Target, arsenate reductase from Mortierellaceae: MAGSLTIYHNPSCSKSREAKNYLDQEATTKGFQLEVIEYLKDSPSPEQIKQILGFLVEGKGDGEDEQAVYGKFLRNNSGVSTTQEVLESLGEHCANMQRPIVVNWAANKAVVCRK

Starting binder, a 73-residue minibinder: SNSSKVLNLIYRAESRVMKGDPRWIEDYREVIRRLKELSEEELDEILDELDDYDLDPLMRALRREVKRIKRNR

Predicted starting complex, target first:
């Protein structure tokens, strides 16, 4: 496999560590690169946030509303219904970003890996 | 909701810790005060959000405080 994935990771979070451990193993087995970004230290830019939201919207289920996607991107989505409000929330409280988020930039795909 | 407002304070405190901003201490104190006013259901919502942060000292301390408040009721 000749691709790469980016994981927006919080090492203090068990679900984020579980996803990273799985992807570390998959990267070794399948031969892709895994980029790890600790988003609390190296937060995505407003443009990157817009791109990731777009990827999540593009990959949503047919019955899933765009606003539900914003709710998956944020830990607390109360009062947030637009991209601009997502950006404002994260500019104020960068810790409000959900984790982990896995992005395939080459394929324009993203997923929130919380189970 | 009241739990949502408390979560915003928790996330602000978390962000301030990461930035080295000492105002997280005032946020933490305010969170503790507000936690005491939450219903059992609202406290459970807070616990559910904090459950994954087993290695974050601030989140661990908050999780302990929520459990202590519930025990004292």
């Amino acid at each position: 496999m000749a691709g790469s994935l980016t994981i927006y990771h919080n090492p203090s979070c068990s679900k984020s560590r579980e996803a990273k451990n799985y992807l570390d193993q998959e990267a070794t087995t399948k031969g892709f690169q895994l980029e790890v970004i600790e988003y609390l230290k190296d937060s995505p830019s407003p443009e990157q946030i817009k791109q990731i939201l777009g990827f999540l919207v593009e990959g949503k289920g047919d019955g899933e509303d765009e606003q539900a996607v914003y709710g998956k991107f944020l830990r607390n989505n109360s009062g947030v219904s637009t991209t601009q409000e997502v950006l404002e929330s994260l500019g104020e409280h960068c810790a409000n970003m959900q984790r982990p988020i896995v992005v395939n930039w080459a394929a324009n795909k993203a997923v929130v890996c919380r189970k | 909701s009241n739990s949502s407002k408390v979560l915003n304070l928790i996330y602000r405190a978390e962000s301030r810790v990461m930035k080295g901003d000492p105002r997280w201490i005032e946020d933490y104190r305010e969170v503790i005060r507000r936690l005491k006013e939450l219903s059992e259901e609202e406290l459970d919502e807070i616990l559910d959000e904090l459950d994954d942060y087993d290695l974050d000292p601030l989140m661990r301390a908050l999780r302990r405080e929520v459990k202590r408040i519930k025990r004292n009721r």

The site has a basic side, where the target's K15, R17, R75, R99 and R114 lie near the S12–S14 stretch. The binder meets it with E49 and a loop running through D52, Y53, D54 and L55. The binder's first helix lies across the target's N76, H93–N96, L40 and K41. Every structure and every change in binding here is computed, not measured.

## Step 1: positions 4 and 56

Is S4M with D56S bad news for binding? Neither good nor bad: predicted binding is about the same.

In the first helix, M4 keeps a backbone hydrogen bond to target N76 and replaces serine's other bond with packing. Loop position 56 only grazes target S12, before and after. The binder gains a bond from E14 to target N10 but loses those from S15 to the target backbone, so the changes may cancel. We keep the starting design.

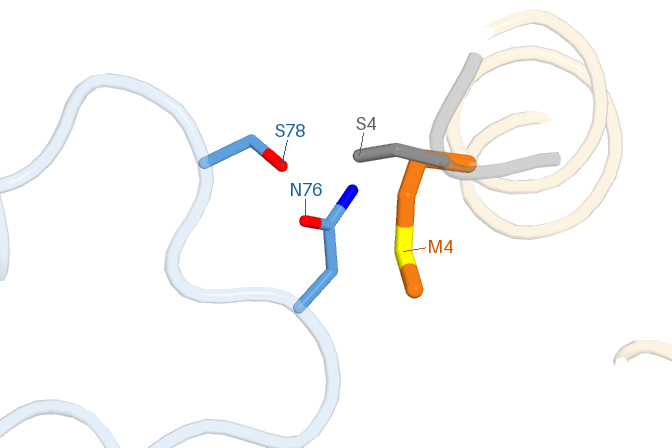
S4M beside target N76 and S78, with the old side chain gray, the new one orange and target residues blue. Each close-up shows one of several predicted models, with close polar atoms joined by dashes; the text counts only contacts that most of the models share.

## Step 2: positions 7 and 18

Suppose we introduce L7K and M18A: what happens to binding? It is predicted to increase greatly.

Both sit in the first helix. K7, like the leucine, only brushes target N76. M18 packed against target L40 and K41, whereas A18 touches just L40. Perhaps the small side chain lets the helix settle more comfortably, though the mutations are not separated. Both are carried forward.

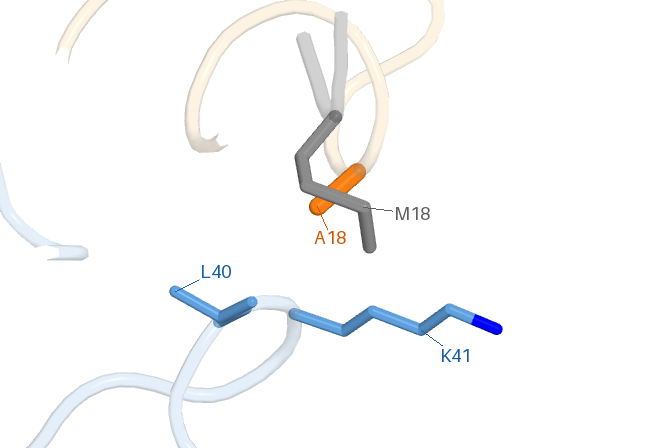
M18A beside target L40 and K41.

## Step 3: positions 8 and 18

Does the N8S, A18M variant bind less well than the best design so far? Yes, far less well, by prediction.

S8 hydrogen-bonds to target N76 as asparagine did, and M18 again reaches target K41. With step 2, this suggests that methionine is a poor fit here despite touching more of the target, although N8S may contribute. Neither mutation stays.

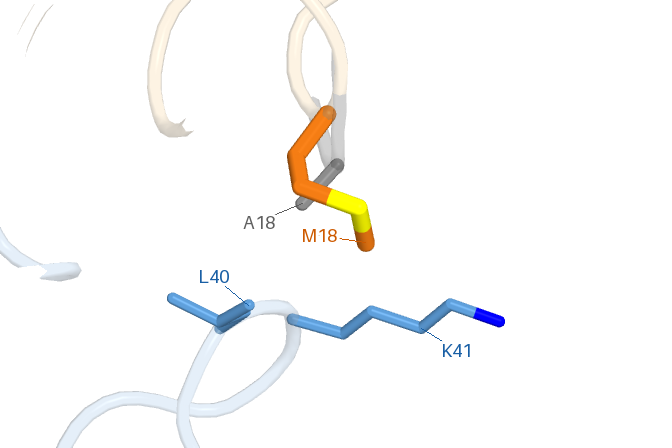
A18M beside target L40 and K41.

## Step 4: positions 15 and 32

Would you expect S15K with I32V to help the binder engage its target? Yes, the prediction is that it helps.

S15 hydrogen-bonded to the backbone of target C94 and A95. The longer lysine packs on C94 and reaches across to bond with target S43 and the L40 backbone. Binder K7 and Y11 gain packing on target N76 and H93 respectively, while N8 and the S4 backbone lose their bonds to N76. Position 32, in the second helix, makes no steady target contact, so lysine's reach is the likelier cause. We keep both.

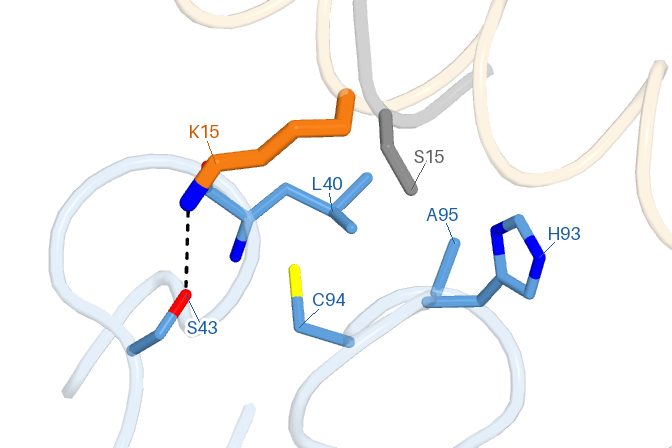
S15K among target L40, S43, H93, C94 and A95.

## Step 5: positions 14 and 52

Is this a worse binder after E14I and D52H? Yes, it is predicted to bind far worse.

The variant cannot be placed reliably, so only the old contacts can guide us. Binder E14 formed a salt bridge with target R75, and D52 with target R99 and R114. Isoleucine and histidine supply no negative charge, which plausibly leaves those arginines short of partners. The pair is dropped.

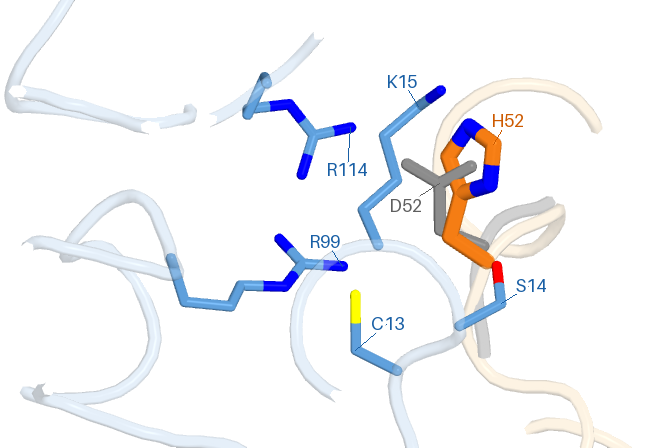
D52H near target C13, S14, K15, R99 and R114.

## Step 6: positions 7 and 54

Are K7R and D54V likely to gain or lose affinity? A large loss is predicted.

Again no trustworthy arrangement emerges. K7 packed on target N76, and arginine at least preserves its charge. D54 made a salt bridge with target R17 and a backbone bond with target S12. Valine cannot form that bridge and, branching close to the backbone, may strain the loop, making it the stronger suspect. Neither is kept.

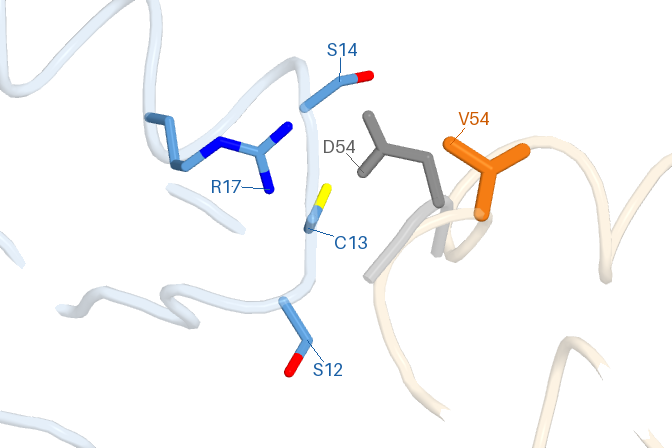
D54V near target S12, C13, S14 and R17, with the variant laid onto the earlier design's pose.

## Step 7: positions 8 and 55

Do N8F and L55W spell trouble for binding? Yes, serious trouble, as modelled.

N8 packed on target H93. L55 packed on target S12 and R17, with a backbone bond to S12. The binder now sits differently, and neither aromatic replacement touches the target steadily. One or both rings may be too large for the original arrangement. We discard both.

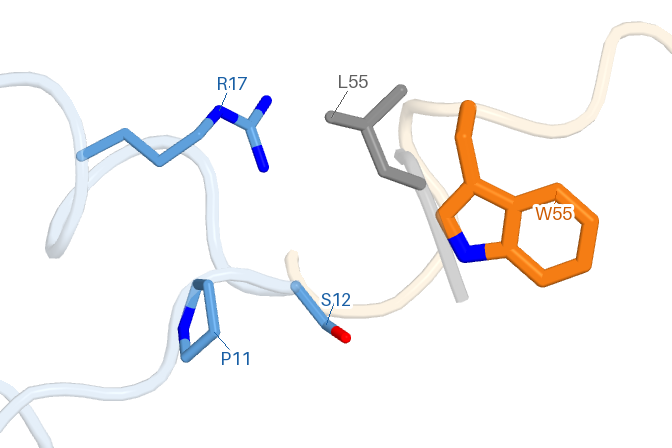
L55W with target P11, S12 and R17.

## Step 8: positions 15 and 18

What happens to binding if we make K15S and A18M? Predicted binding falls sharply.

Binder S15 returns to the backbone of target C94 and A95, giving up lysine's bonds to target L40 and S43. M18 again packs on target L40 and K41. Binder S4 and N8 recover bonds to target N76, apparently without compensating. The result fits steps 2 through 4 but cannot divide the blame. We retain K15 and A18.

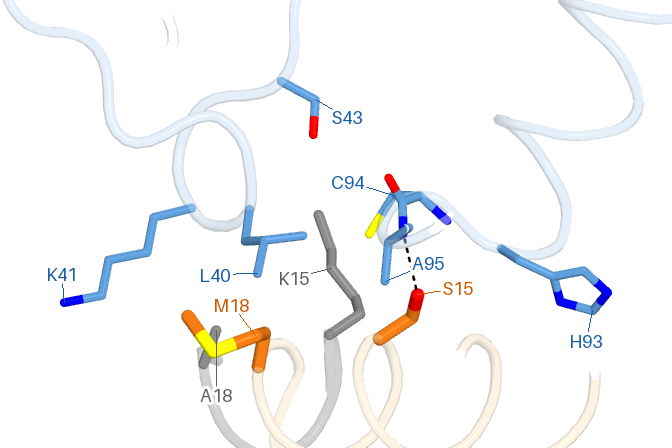
K15S and A18M among target L40, K41, S43, H93, C94 and A95.

## Step 9: positions 4 and 56

Does the S4Q, D56Q variant bind less well than the best design so far? Yes, its predicted binding is much poorer.

Q4 leaves target N76 to bond with and pack on S78, while Q56 packs on target S12 as aspartate did. Binder Y53 loses its packing on target R75, though E14 and D52 gain contacts. These shifts do not clearly explain so large a drop, especially as both positions tolerated change in step 1. Neither mutation stays.

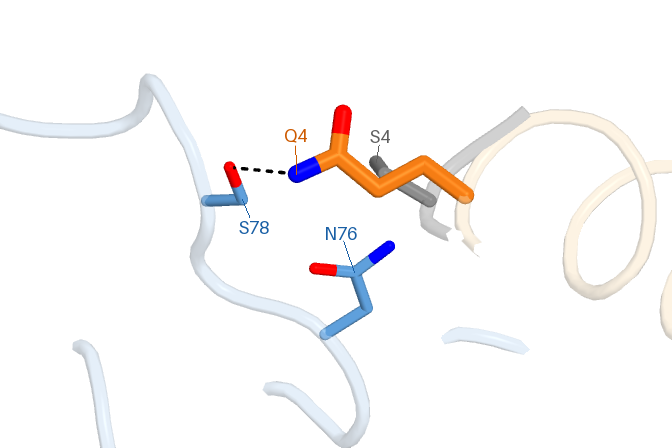
S4Q beside target N76 and S78.

## Step 10: positions 52 and 56

Should D52T with D56E help engagement? No, it is expected to hinder it.

T52 keeps the backbone bonding to target S14 and the packing on target K15, but offers only a hydrogen bond to R99 in place of salt bridges to R99 and R114. E56 still packs on target S12, and binder Y53 slips off target R75. The missing charge at 52 seems the likeliest cause. We drop both.

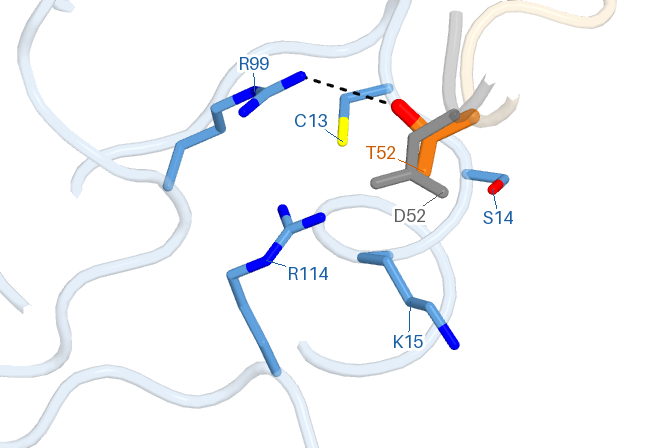
D52T near target C13, S14, K15, R99 and R114.

## Step 11: positions 55 and 59

Do L55F and M59W leave us with a worse binder? Yes, a far worse one, according to the prediction.

L55 rested against target S12 and R17, and M59, in the fourth helix, scarcely reached target R75. The variant has no dependable placement. As in step 7, an aromatic ring at 55 accompanies loss of the original arrangement, which suggests crowding, though W59 could also be responsible. Neither is carried forward.

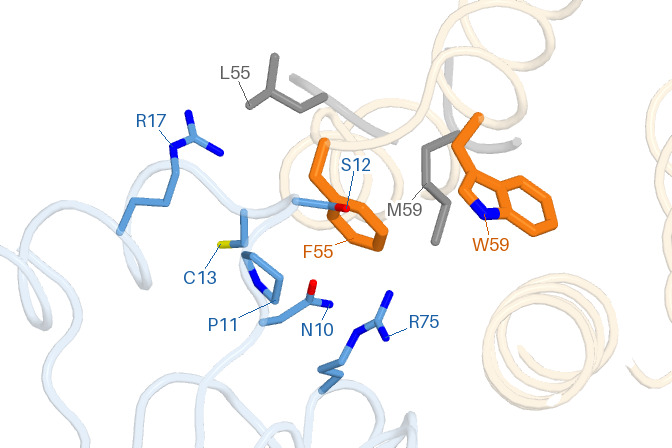
L55F and M59W near target N10, P11, S12, C13, R17 and R75, with the variant laid onto the earlier design's pose.

## Step 12: positions 18 and 52

Which way should affinity move with A18S and D52L? It is predicted to go a long way down.

S18 keeps alanine's packing on target L40 and adds a bond to its backbone. L52 preserves the contacts with target S14 and K15 but loses R99 and R114 altogether. The first helix gains hydrogen bonds, while its Y11 leaves target H93. A greasy side chain amid positive charges probably costs more than those bonds repay. The pair is set aside.

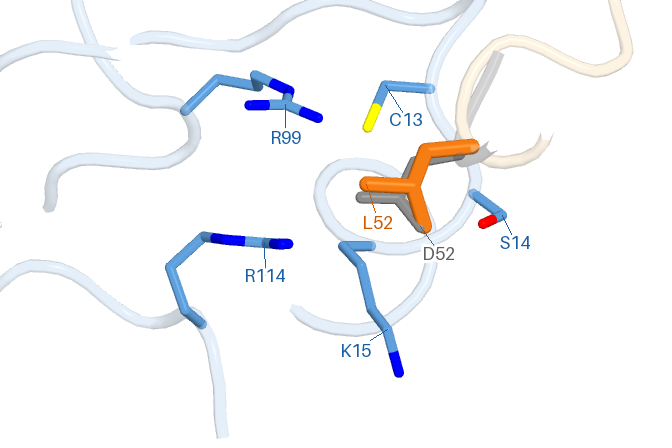
D52L near target C13, S14, K15, R99 and R114.

## Step 13: positions 12 and 14

Are R12E and E14D bad news for binding? Yes, the computed result is very bad news.

No reliable complex is found. Binder R12 only grazed target H93, whereas E14 bridged to target R75 and packed on A95. Aspartate keeps the charge but may be too short to reach. Reversing the charge at 12 could also matter, through the helix or the target's acidic E92. We keep neither.

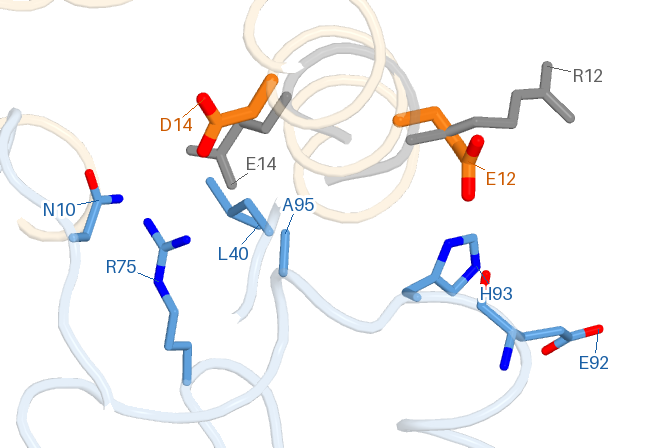
R12E and E14D near target N10, L40, R75, E92, H93 and A95.

## Step 14: positions 5 and 15

Suppose we bring in K5E and K15D: how does binding respond? It increases, in the prediction.

Binder D15 gives up lysine's bonds to target L40 and S43, but packs on H93 and C94 and bonds to the C94 and A95 backbone. Binder K19 takes over the bond to L40, and N8 regains target N76. Position 5 makes no steady contact. Serine at 15 made the same backbone bonds, so they alone cannot explain the gain. Replacing lysines with acids may also suit this basic site. Both mutations are kept.

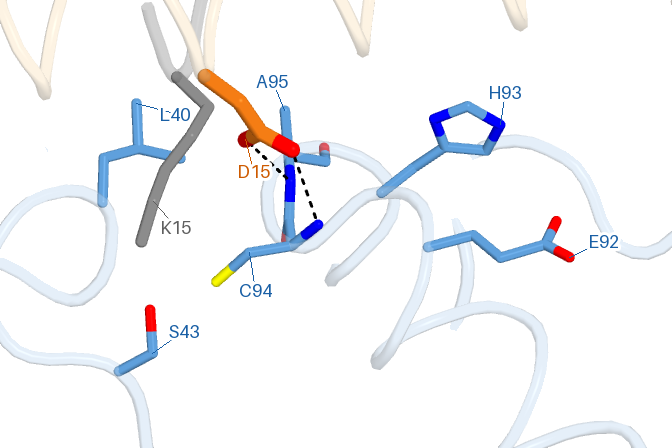
K15D among target L40, S43, E92, H93, C94 and A95.

## Step 15: positions 7 and 40

Does the K7L, E40I variant bind less well than the best design so far? Yes, weaker binding is predicted.

K7 packed on target N76, which L7 hardly reaches. Binder position 40, in the third helix, has no steady target contact either way. Binder D15 loses its packing on target C94 and its bond to A95, while R12, E14 and K19 gain contacts. The first helix may have shifted unfavorably, and this hints that L7K contributed in step 2. Both mutations are dropped.

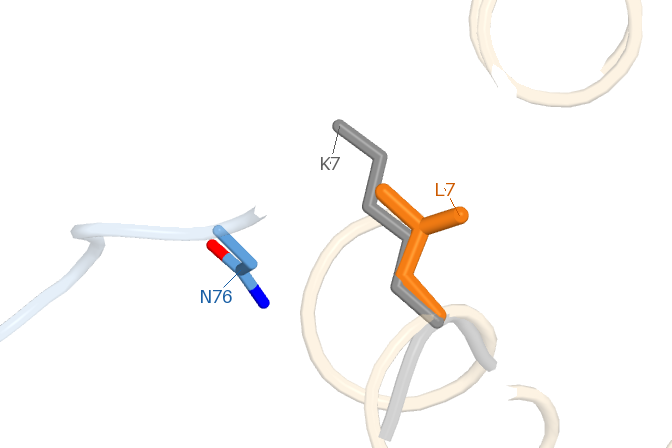
K7L beside target N76.

## Step 16: positions 14 and 52

Would you expect E14L and D52E to improve engagement? No, they are modelled to hinder it.

L14 still packs on target A95 but cannot bridge to R75. E52 forms salt bridges with target R75, R99 and R114, yet loses the backbone bonding to S14 and the packing on K15. Binder Y53 also leaves target C13. The longer acid may displace the loop, although the lost charge at 14 could equally matter. Neither stays.

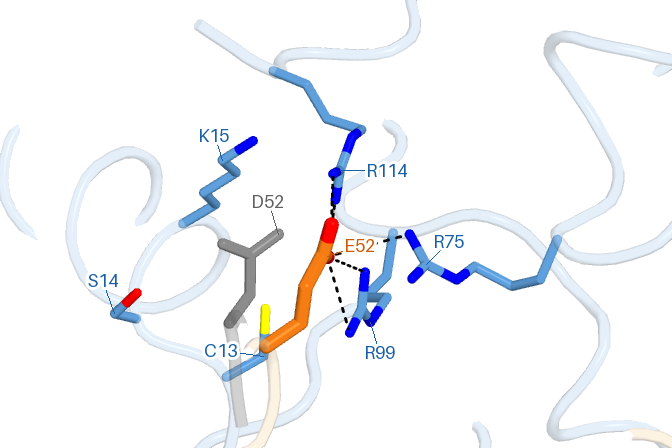
D52E near target C13, S14, K15, R75, R99 and R114.

## What this target wants

The best design overall comes from step 14 and carries K5E, L7K, S15D, M18A and I32V. It is predicted to bind far better than the start, with a confidently modelled interface.

Final binder: SNSSEVKNLIYRAEDRVAKGDPRWIEDYREVVRRLKELSEEELDEILDELDDYDLDPLMRALRREVKRIKRNR

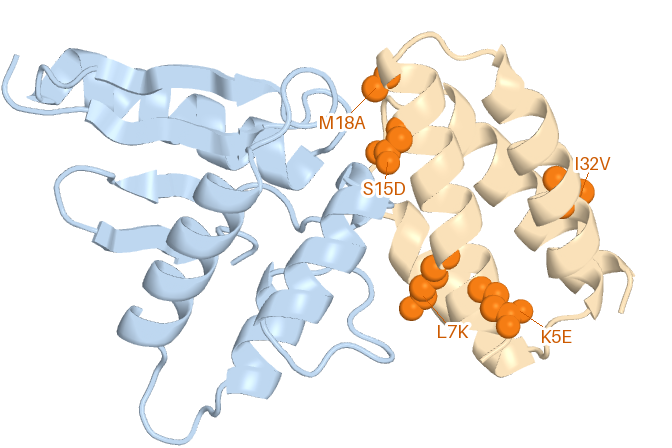
The final complex, with the target pale blue, the binder pale orange and the side chains that differ from the start as orange spheres.

Because mutations came in pairs, the lessons for individual positions are inferences. The predictions favor acids facing the target's arginines: D52 for R99 and R114, D54 for R17, and E14 for R75. Length seems to matter too, with aspartate preferred at 52 and glutamate at 14. Leucine at 55 appears the right size for target S12 and R17. Binder Y11, Y53 and E49 also carry the interface around target R75, but were never varied.

Along the first helix, the predictions favor small alanine at 18 against target L40, and lysine at 7 and asparagine at 8 beside target N76. At 15 they favor aspartate against target H93–A95, with lysine also workable. They disfavor methionine at 18, aromatic bulk at 55, and uncharged replacements for the acids at 14, 52 and 54.